The target was a TfoX/Sxy family protein from Chloroflexota: MAWEKPSQELIDALEAVTPPPPVERRKMFGMPACFVNGYMFAGVFGHTIMLRLPEAEREKLLRNGGEPFAPMGRTMREYVCPPPSLVADRAKLRPWIKKAQAYAESLPPKQPKPRKGVAASRKPPRP

The starting binder was a nanobody, numbered sequentially along its chain: QVQLVESGGGLVQPGGSLRLSCAASGFLLRLYYNSWVRQAPGEGFEWVSSISGDGNIQDGDSAKGRFTTSRDDAKNTLYLQMSNLQPEDTGVYYCATTDDEGPPFLFDSWGQGTQVTVSS

Folding the sequences together gives this model.
């Protein structure tokens, strides 16, 4: 799957619903994303947005026209893409962004990124 | 200090070959998801290929059949062997890494890139 350049409208839509600090904004190769406590919880990919959510909330979106998030053939089980109608409506999207933030905040503290020498001795366990 | 340094780019004729290298320091590549990404002049980024920490390789459409990604864990270096290069392969090639638990295209670190130019 090739990367598609996101529209400025989609970038602006995510930006408009991005919560304030402690949420961090990052932009990686033209695709903005939201982080909290080192966890990504929302972002732009191609022509849509992905959210990291608990299973019950992901199932709600999937039943209502959302789709699984599987970039480059790798299914990201904790992520979901909301339906286009929800992505286009900031007032409806904003509560879902807040749910994604809360989920990320509930996760165990993320280990700091490894540095020279330390990385060799400190790889976190895989789930 | 975390650093990724790409090298091996250059000018080649159509049908030619190049081997790109990405040397990592400050962390081990095998603990992360590693990718090659490219950008043609005036265009967006295109995913080329990736290798997971466990060695599983995924190729984008542009790479299938022509490019081979590999990693030398002893040298902590990522490679891209490119063959049968065409003018549309011209661009700046970056290596990038992300946490194994995150989306493979939202990179935490990337280098400054190496230029590949394919022209007659």

All structures and outcomes described here were computed rather than measured, and real binding may differ.

The first design carried p.Leu31Val + p.Tyr32Leu + p.Leu106Ser, shrinking two side chains in CDR1 and one in CDR3. Its parent, meaning the best design so far, was the starting nanobody, which could not be placed reliably on the target, so the old residues had no assignable contacts. Here the three substitutions lowered predicted binding. The new design could not be placed either, leaving the loss unexplained.

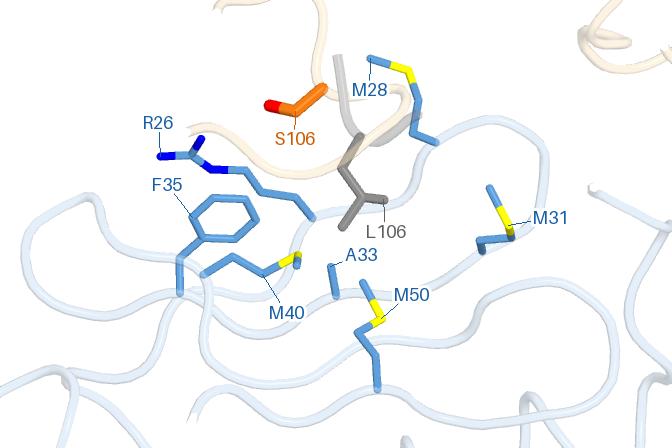
Binder substitution p.Leu106Ser, with the old side chain in gray, the new one in orange, and target residues including Met28, Phe35 and Met40 in blue. These views use one predicted model apiece and draw its polar contacts as dashes; the description keeps to bonds found in a majority of the models.

The next design, again made from the starting nanobody, altered only CDR1, with p.Phe27Leu + p.Leu31Ile + p.Tyr33Arg. The prediction flagged this set as possibly neutral for affinity. Removing two aromatic rings and adding a positive charge left the binding mode unresolved, and the parent was kept.

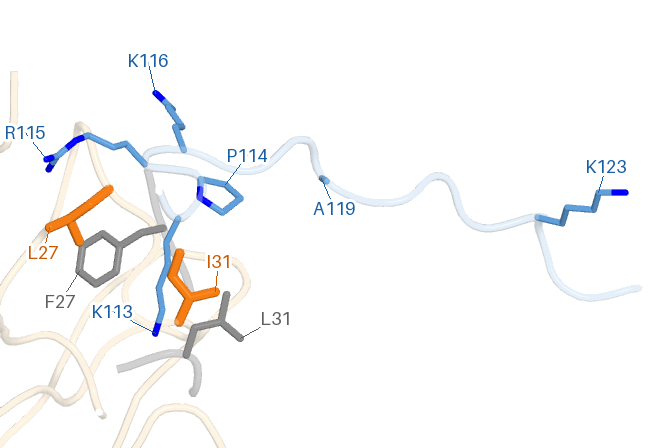
Binder substitutions p.Phe27Leu + p.Leu31Ile, with target Lys113, Pro114, Arg115 and Lys116.

With p.Asp54Leu + p.Pro103Val + p.Leu106Ile, branched hydrophobic side chains went into one CDR2 and two CDR3 positions. The binder carrying them roughly matched the parent in modelled binding. It still had no dependable position on the target and was set aside.

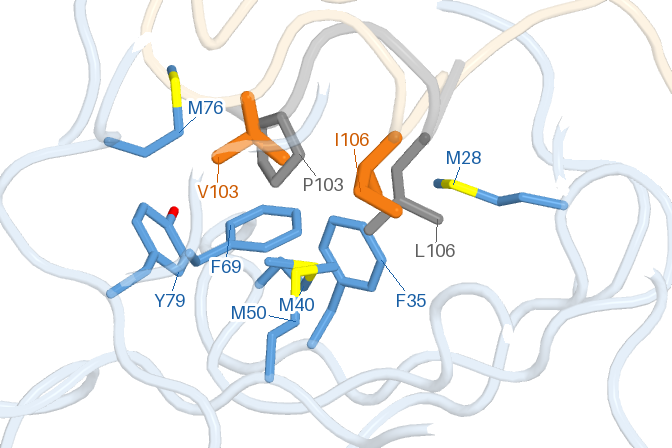
Binder substitutions p.Pro103Val + p.Leu106Ile, with target Phe35, Met40, Phe69 and Tyr79.

The combination p.Tyr32Phe + p.Asp99Trp + p.Pro104Ser took a hydroxyl from CDR1, and a negative charge and a proline from CDR3. Here the substitutions reduced expected binding and were dropped. Proline restricts the backbone, so its loss may have loosened the loop, but there were no trustworthy contacts to explain the result.

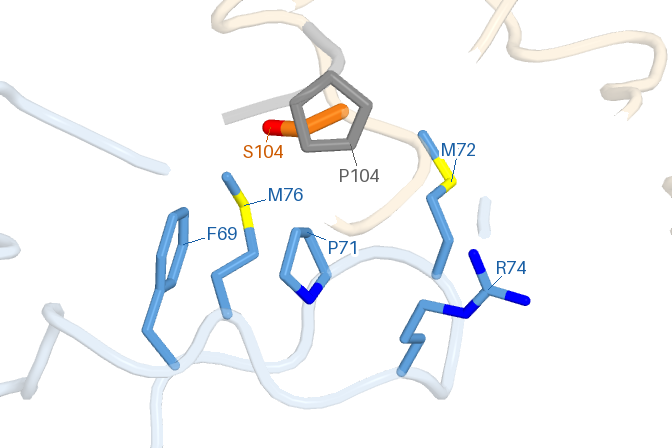
Binder substitution p.Pro104Ser, with target Pro71, Met72, Arg74 and Met76.

A single substitution, p.Leu31Gly, removed a CDR1 side chain altogether. It was flagged as making little difference to predicted affinity and was not kept. The placement stayed uncertain, and the leucine apparently contributed little in this parent.

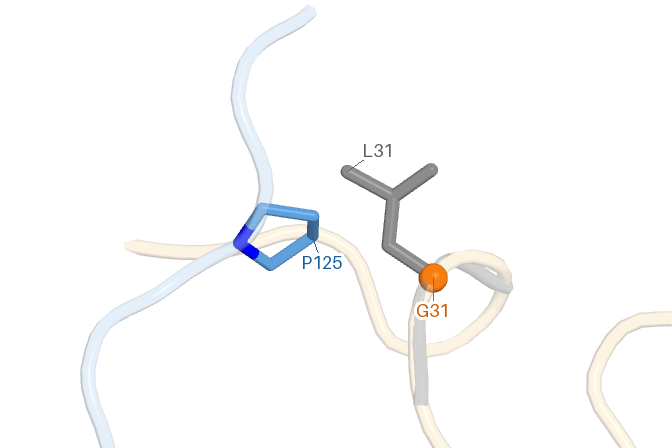
Binder substitution p.Leu31Gly, with target Pro125 and the old binder laid onto the new pose.

At the neighboring position, p.Tyr32Ser exchanged an aromatic side chain for a small polar one. This binder was predicted to bind about as well as the parent, which stayed in place. No clear binding mode emerged, and the ring seemed dispensable at this stage.

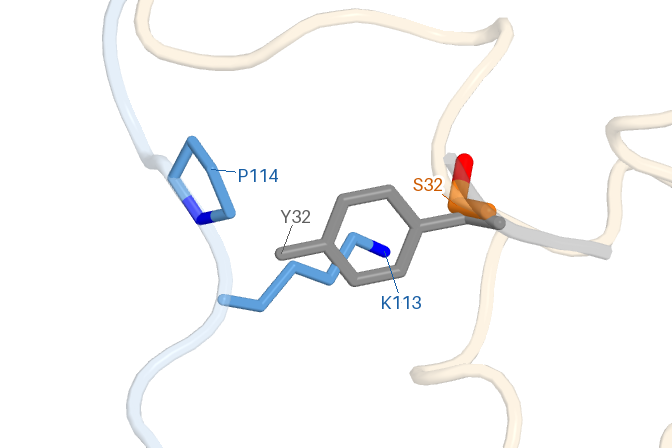
Binder substitution p.Tyr32Ser, with target Lys113 and Pro114.

The set p.Tyr32Ile + p.Pro104Phe + p.Phe107Ile replaced two aromatic residues with isoleucine and put a new aromatic ring in CDR3. Here the changes weakened computed binding and were discarded. Without a credible complex, the loss could not be traced to any one of them.

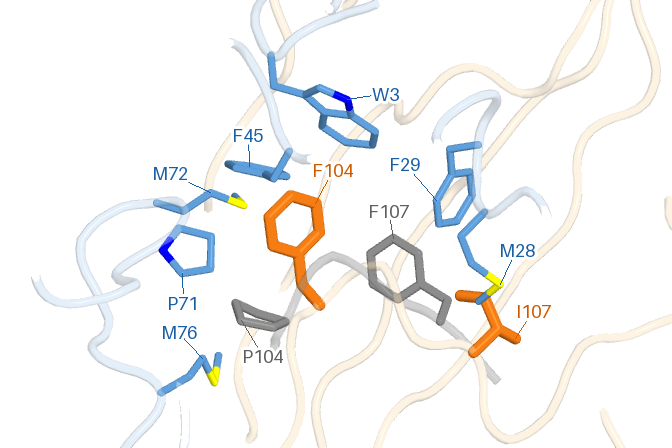
Binder substitutions p.Pro104Phe + p.Phe107Ile, with target Trp3, Phe29, Pro71 and Met72.

Next, p.Gly26Trp + p.Ala96Ser + p.Pro103Leu added bulk to CDR1 and CDR3 and a hydroxyl at the base of CDR3. The prediction suggested essentially unchanged affinity. The larger hydrophobic side chains did not settle the nanobody on the target, and the set was left behind.

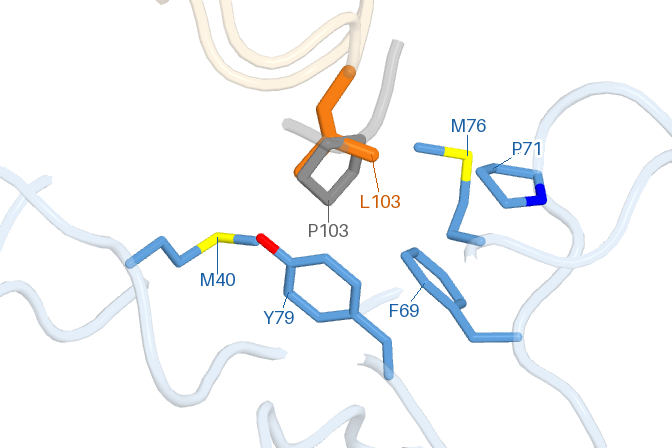
Binder substitution p.Pro103Leu, with target Met40, Phe69, Met76 and Tyr79.

In p.Leu28Tyr + p.Asp54Tyr + p.Leu106Trp, each CDR received a large aromatic residue. The resulting binder ran about level with the parent in predicted binding and was not retained. Tyrosine and tryptophan are common at antibody interfaces, but adding them at these positions produced no well-defined complex.

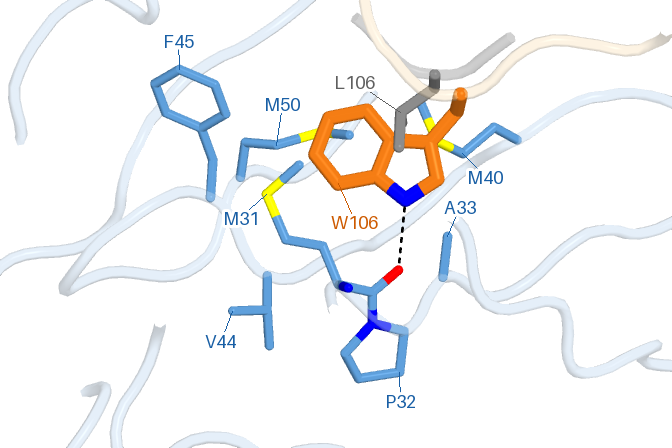
Binder substitution p.Leu106Trp, with target Met31, Met40, Phe45 and Met50.

The design p.Gly26Asp + p.Tyr33Trp + p.Leu106Gly gave CDR1 an acid and a larger ring while stripping a side chain from CDR3. It was flagged as having little expected effect on affinity. Its contacts were as uncertain as before, and the parent stood.

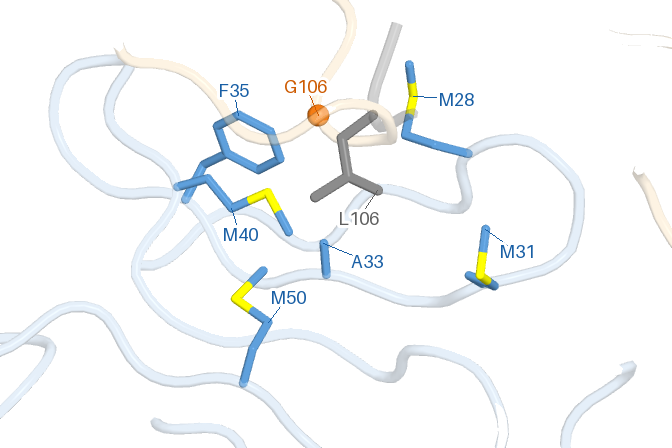
Binder substitution p.Leu106Gly, with target Met28, Met31, Phe35 and Met40.

A charge near the end of CDR3 was reversed by p.Asp108Arg. Here the substitution kept predicted binding about steady and was not adopted. Neither residue could be assigned a partner, so the result said little about which charge suited this position.

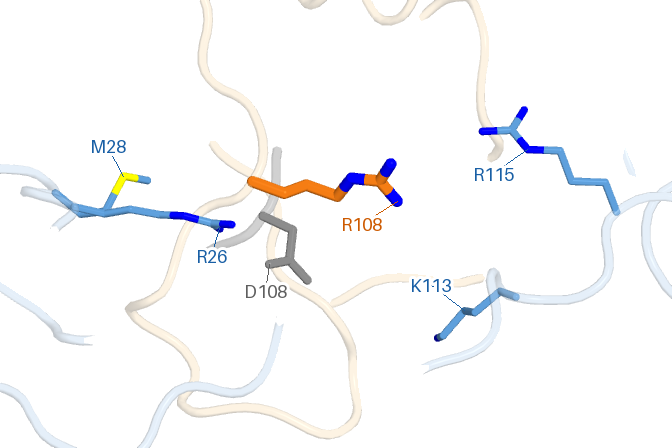
Binder substitution p.Asp108Arg, with target Arg26, Met28, Lys113 and Arg115.

Still on the starting nanobody, p.Gly102Asp replaced a CDR3 glycine that had no assignable contacts. The prediction flagged a large gain in affinity, and this design became the parent. The binder now took up a defined position, with its Asp102 forming a salt bridge to target Lys110 and a backbone hydrogen bond to target Arg74. The carboxylate probably helped anchor the loop against this basic part of the target, and replacing a flexible glycine may also have narrowed the loop's range of shapes.

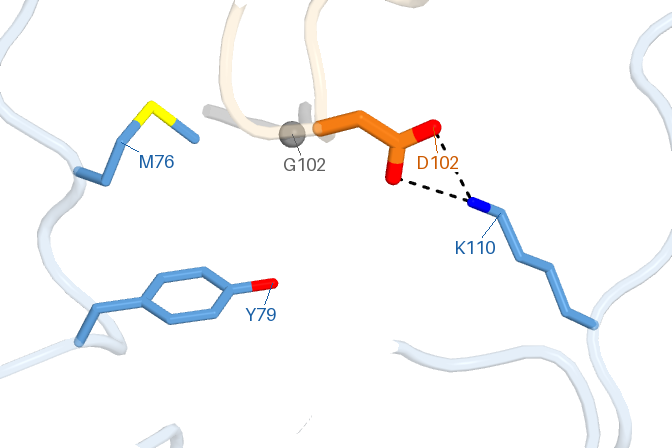
Binder substitution p.Gly102Asp, with target Met76, Tyr79 and Lys110.

On the new parent, p.Tyr33Arg replaced a CDR1 tyrosine that hydrogen-bonded to the backbone of target Met72 and rested against target Arg74. This binder fell far short of the parent in modelled binding and was rejected. It no longer had a reliable placement, plausibly because the ring's contacts were gone and a positive charge had been set beside target Arg74. The same substitution had been part of a neutral design earlier, when there may have been no settled interface to lose.

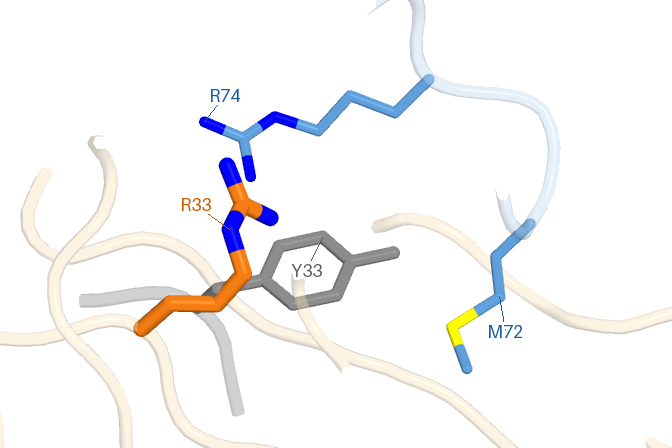
Binder substitution p.Tyr33Arg, with target Met72 and Arg74.

With p.Asp102Arg, the binder gave up the acid that paired with target Lys110 and made a backbone hydrogen bond to target Arg74. Here the substitution sharply lowered predicted binding, so the aspartate stayed. The defined binding mode disappeared, probably because a long, positive side chain was unwelcome among basic target residues. Of glycine, aspartate and arginine at this position, only the acid supported a clear complex.

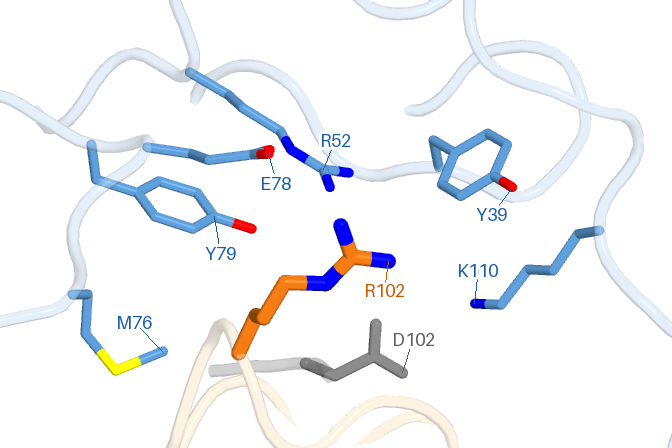
Binder substitution p.Asp102Arg, with target Arg52, Glu78, Tyr79 and Lys110.

Three contacting residues changed in p.Tyr33Lys + p.Asp99Gln + p.Pro104Phe. In the parent, Tyr33 engaged target Met72 and Arg74, Asp99 formed a salt bridge with target Lys113, and Pro104 lay against target Pro71, Met72 and Arg74. The set was flagged for a large predicted loss of affinity and was dropped. No new contacts could be assigned with confidence. A more positive binder would be expected to suit this basic surface poorly, but the lost tyrosine ring or a reshaped CDR3 could equally have been responsible.

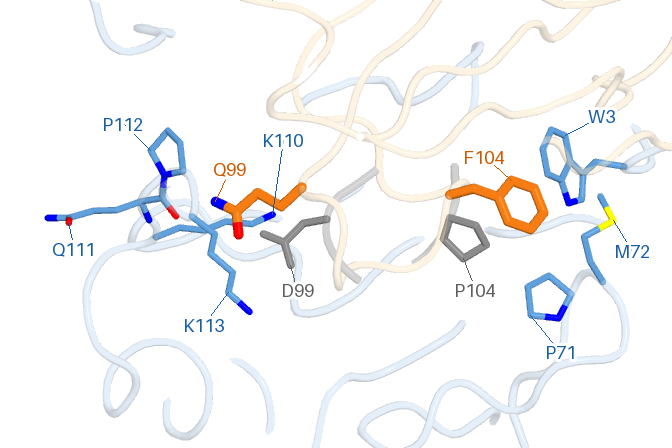
Binder substitutions p.Asp99Gln + p.Pro104Phe, with target Pro71, Met72, Lys110 and Lys113.

The following design combined p.Asp54Ser + p.Pro103Glu + p.Phe105Ile. Binder Asp54 had no consistent partner, Pro103 touched target Met40, Phe69 and Tyr79, and binder Phe105 sat among target Trp3, Met40, Phe45, Met50, Phe69 and Pro71. This binder far outperformed the parent in predicted binding and replaced it.

Its Glu103 formed a salt bridge with target Arg52, hydrogen-bonded to target Tyr79, and lay against that tyrosine and target Met76. Its Ile105 nestled among target Trp3, Met31, Phe45, Phe69, Pro71, Met72 and Met76, while its Ser54 made no lasting contact. The nanobody also shifted, bringing framework Val37 against target Trp3 and Phe29, and its own Phe45 against target Trp3. In exchange, binder Asp100 lost a backbone hydrogen bond to target Arg74, binder Asp102 lost its bridge to target Lys110, and binder Pro104 left target Pro71. A new charge pair and a smaller hydrophobic residue may together have allowed a better seating, although no substitution was tested alone.

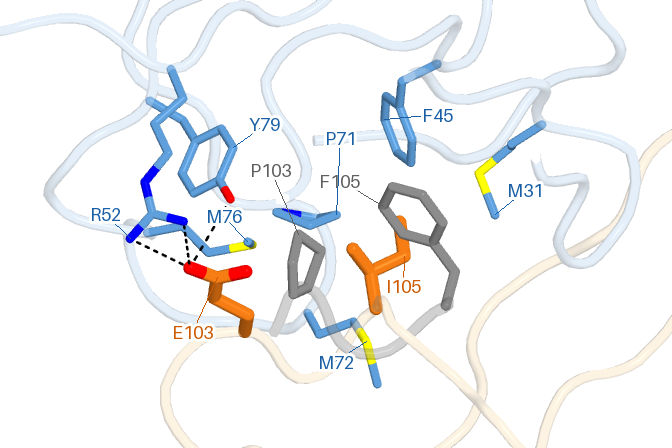
Binder substitutions p.Pro103Glu + p.Phe105Ile, with target Met31, Phe45, Arg52, Met76 and Tyr79.

From that parent came p.Phe27Ile + p.Ser50Gly + p.Glu101Asp. Binder Phe27 only grazed target Lys116 and Val118, binder Ser50 brushed target Met72, and binder Glu101 made a backbone hydrogen bond to target Arg74. Here the substitutions greatly reduced expected binding and were not kept. The complex became uncertain again, which those modest contacts did not readily explain. The shorter acid may have disturbed CDR3, or the glycine may have loosened the start of CDR2.

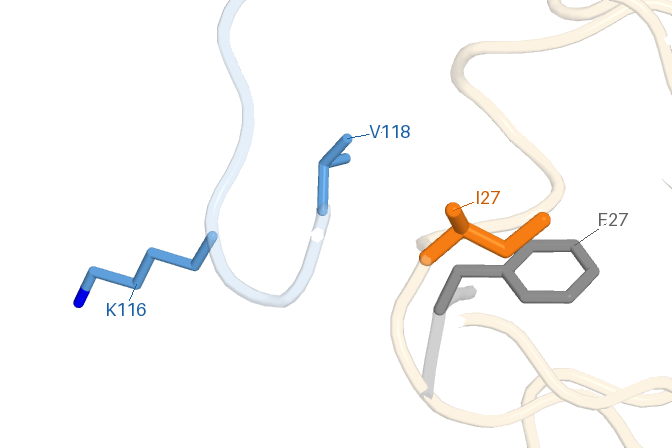
Binder substitution p.Phe27Ile, with target Lys116 and Val118.

The same parent received p.Phe27Leu + p.Leu31Tyr + p.Leu106Ile. Its Phe27 lightly touched target Lys116 and Val118, its Leu31 had no stable partner, and its Leu106 pressed against target Met28, Phe35 and Met40. The prediction flagged a gain in affinity, and all three substitutions were kept. Binder Tyr31 made a backbone hydrogen bond to target Lys113 and lay along target Lys116. Binder Leu27 just reached target Val118, and binder Ile106 retained target Phe35 and Met40. The tyrosine was a plausible contributor, since an aromatic ring can cover the hydrocarbon stretch of a lysine, but its effect was not isolated.

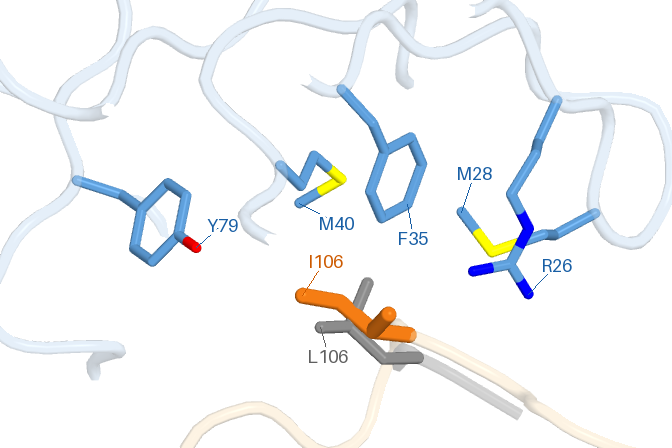
Binder substitution p.Leu106Ile, with target Met28, Phe35 and Met40.

That design was the best overall and was predicted to bind far better than the starting nanobody. It carried p.Phe27Leu + p.Leu31Tyr + p.Asp54Ser + p.Gly102Asp + p.Pro103Glu + p.Phe105Ile + p.Leu106Ile.

Its sequence was: QVQLVESGGGLVQPGGSLRLSCAASGLLLRYYYNSWVRQAPGEGFEWVSSISGSGNIQDGDSAKGRFTTSRDDAKNTLYLQMSNLQPEDTGVYYCATTDDEDEPIIFDSWGQGTQVTVSS

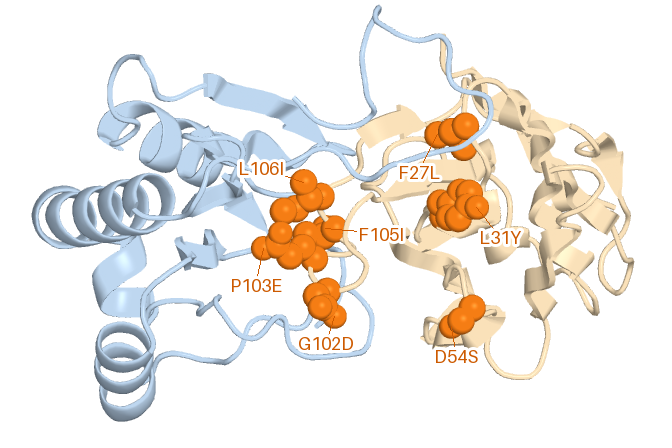
The whole final complex, with the target in pale blue, the binder in pale orange, and side chains that differ from the start as orange spheres.

Taken together, the predictions favored a CDR3 with an acidic stretch followed by a hydrophobic one. In the final model, binder Asp102 formed a salt bridge with target Arg74, and binder Glu103 paired with target Arg52 and Lys110 while hydrogen-bonding to target Tyr79. Binder Asp99 and Glu101 added contacts to target Lys113 and Arg74, respectively. Among these acids, only Asp102 had its benefit isolated by single substitutions.

The hydrophobic stretch, binder Pro104, Ile105, Ile106 and Phe107, covered a target surface rich in methionines and aromatic rings, including Trp3, Phe29, Phe35, Met40, Met72 and Met76. Binder Val37, Phe45, Trp47, Tyr94, Ala96 and Trp110, mostly framework residues, extended that cover around target Trp3 and Phe29, which suggested keeping them nonpolar or aromatic. In CDR1, Leu28 and Tyr31 met target Lys116, and tyrosine was strongly preferred to arginine at binder position 33 when tested before the nanobody shifted.

Once a binding mode existed, the predictions disfavored positive charge at binder positions 33 and 102. They also argued for caution in replacing Asp99, Pro104, Ser50 or Glu101, although those binder residues changed only in combinations. Extra hydrophobic bulk did not rescue the starting nanobody. What the predictions favored was acids placed within reach of the target's arginines and lysines, next to hydrophobic side chains that fitted its nonpolar patch.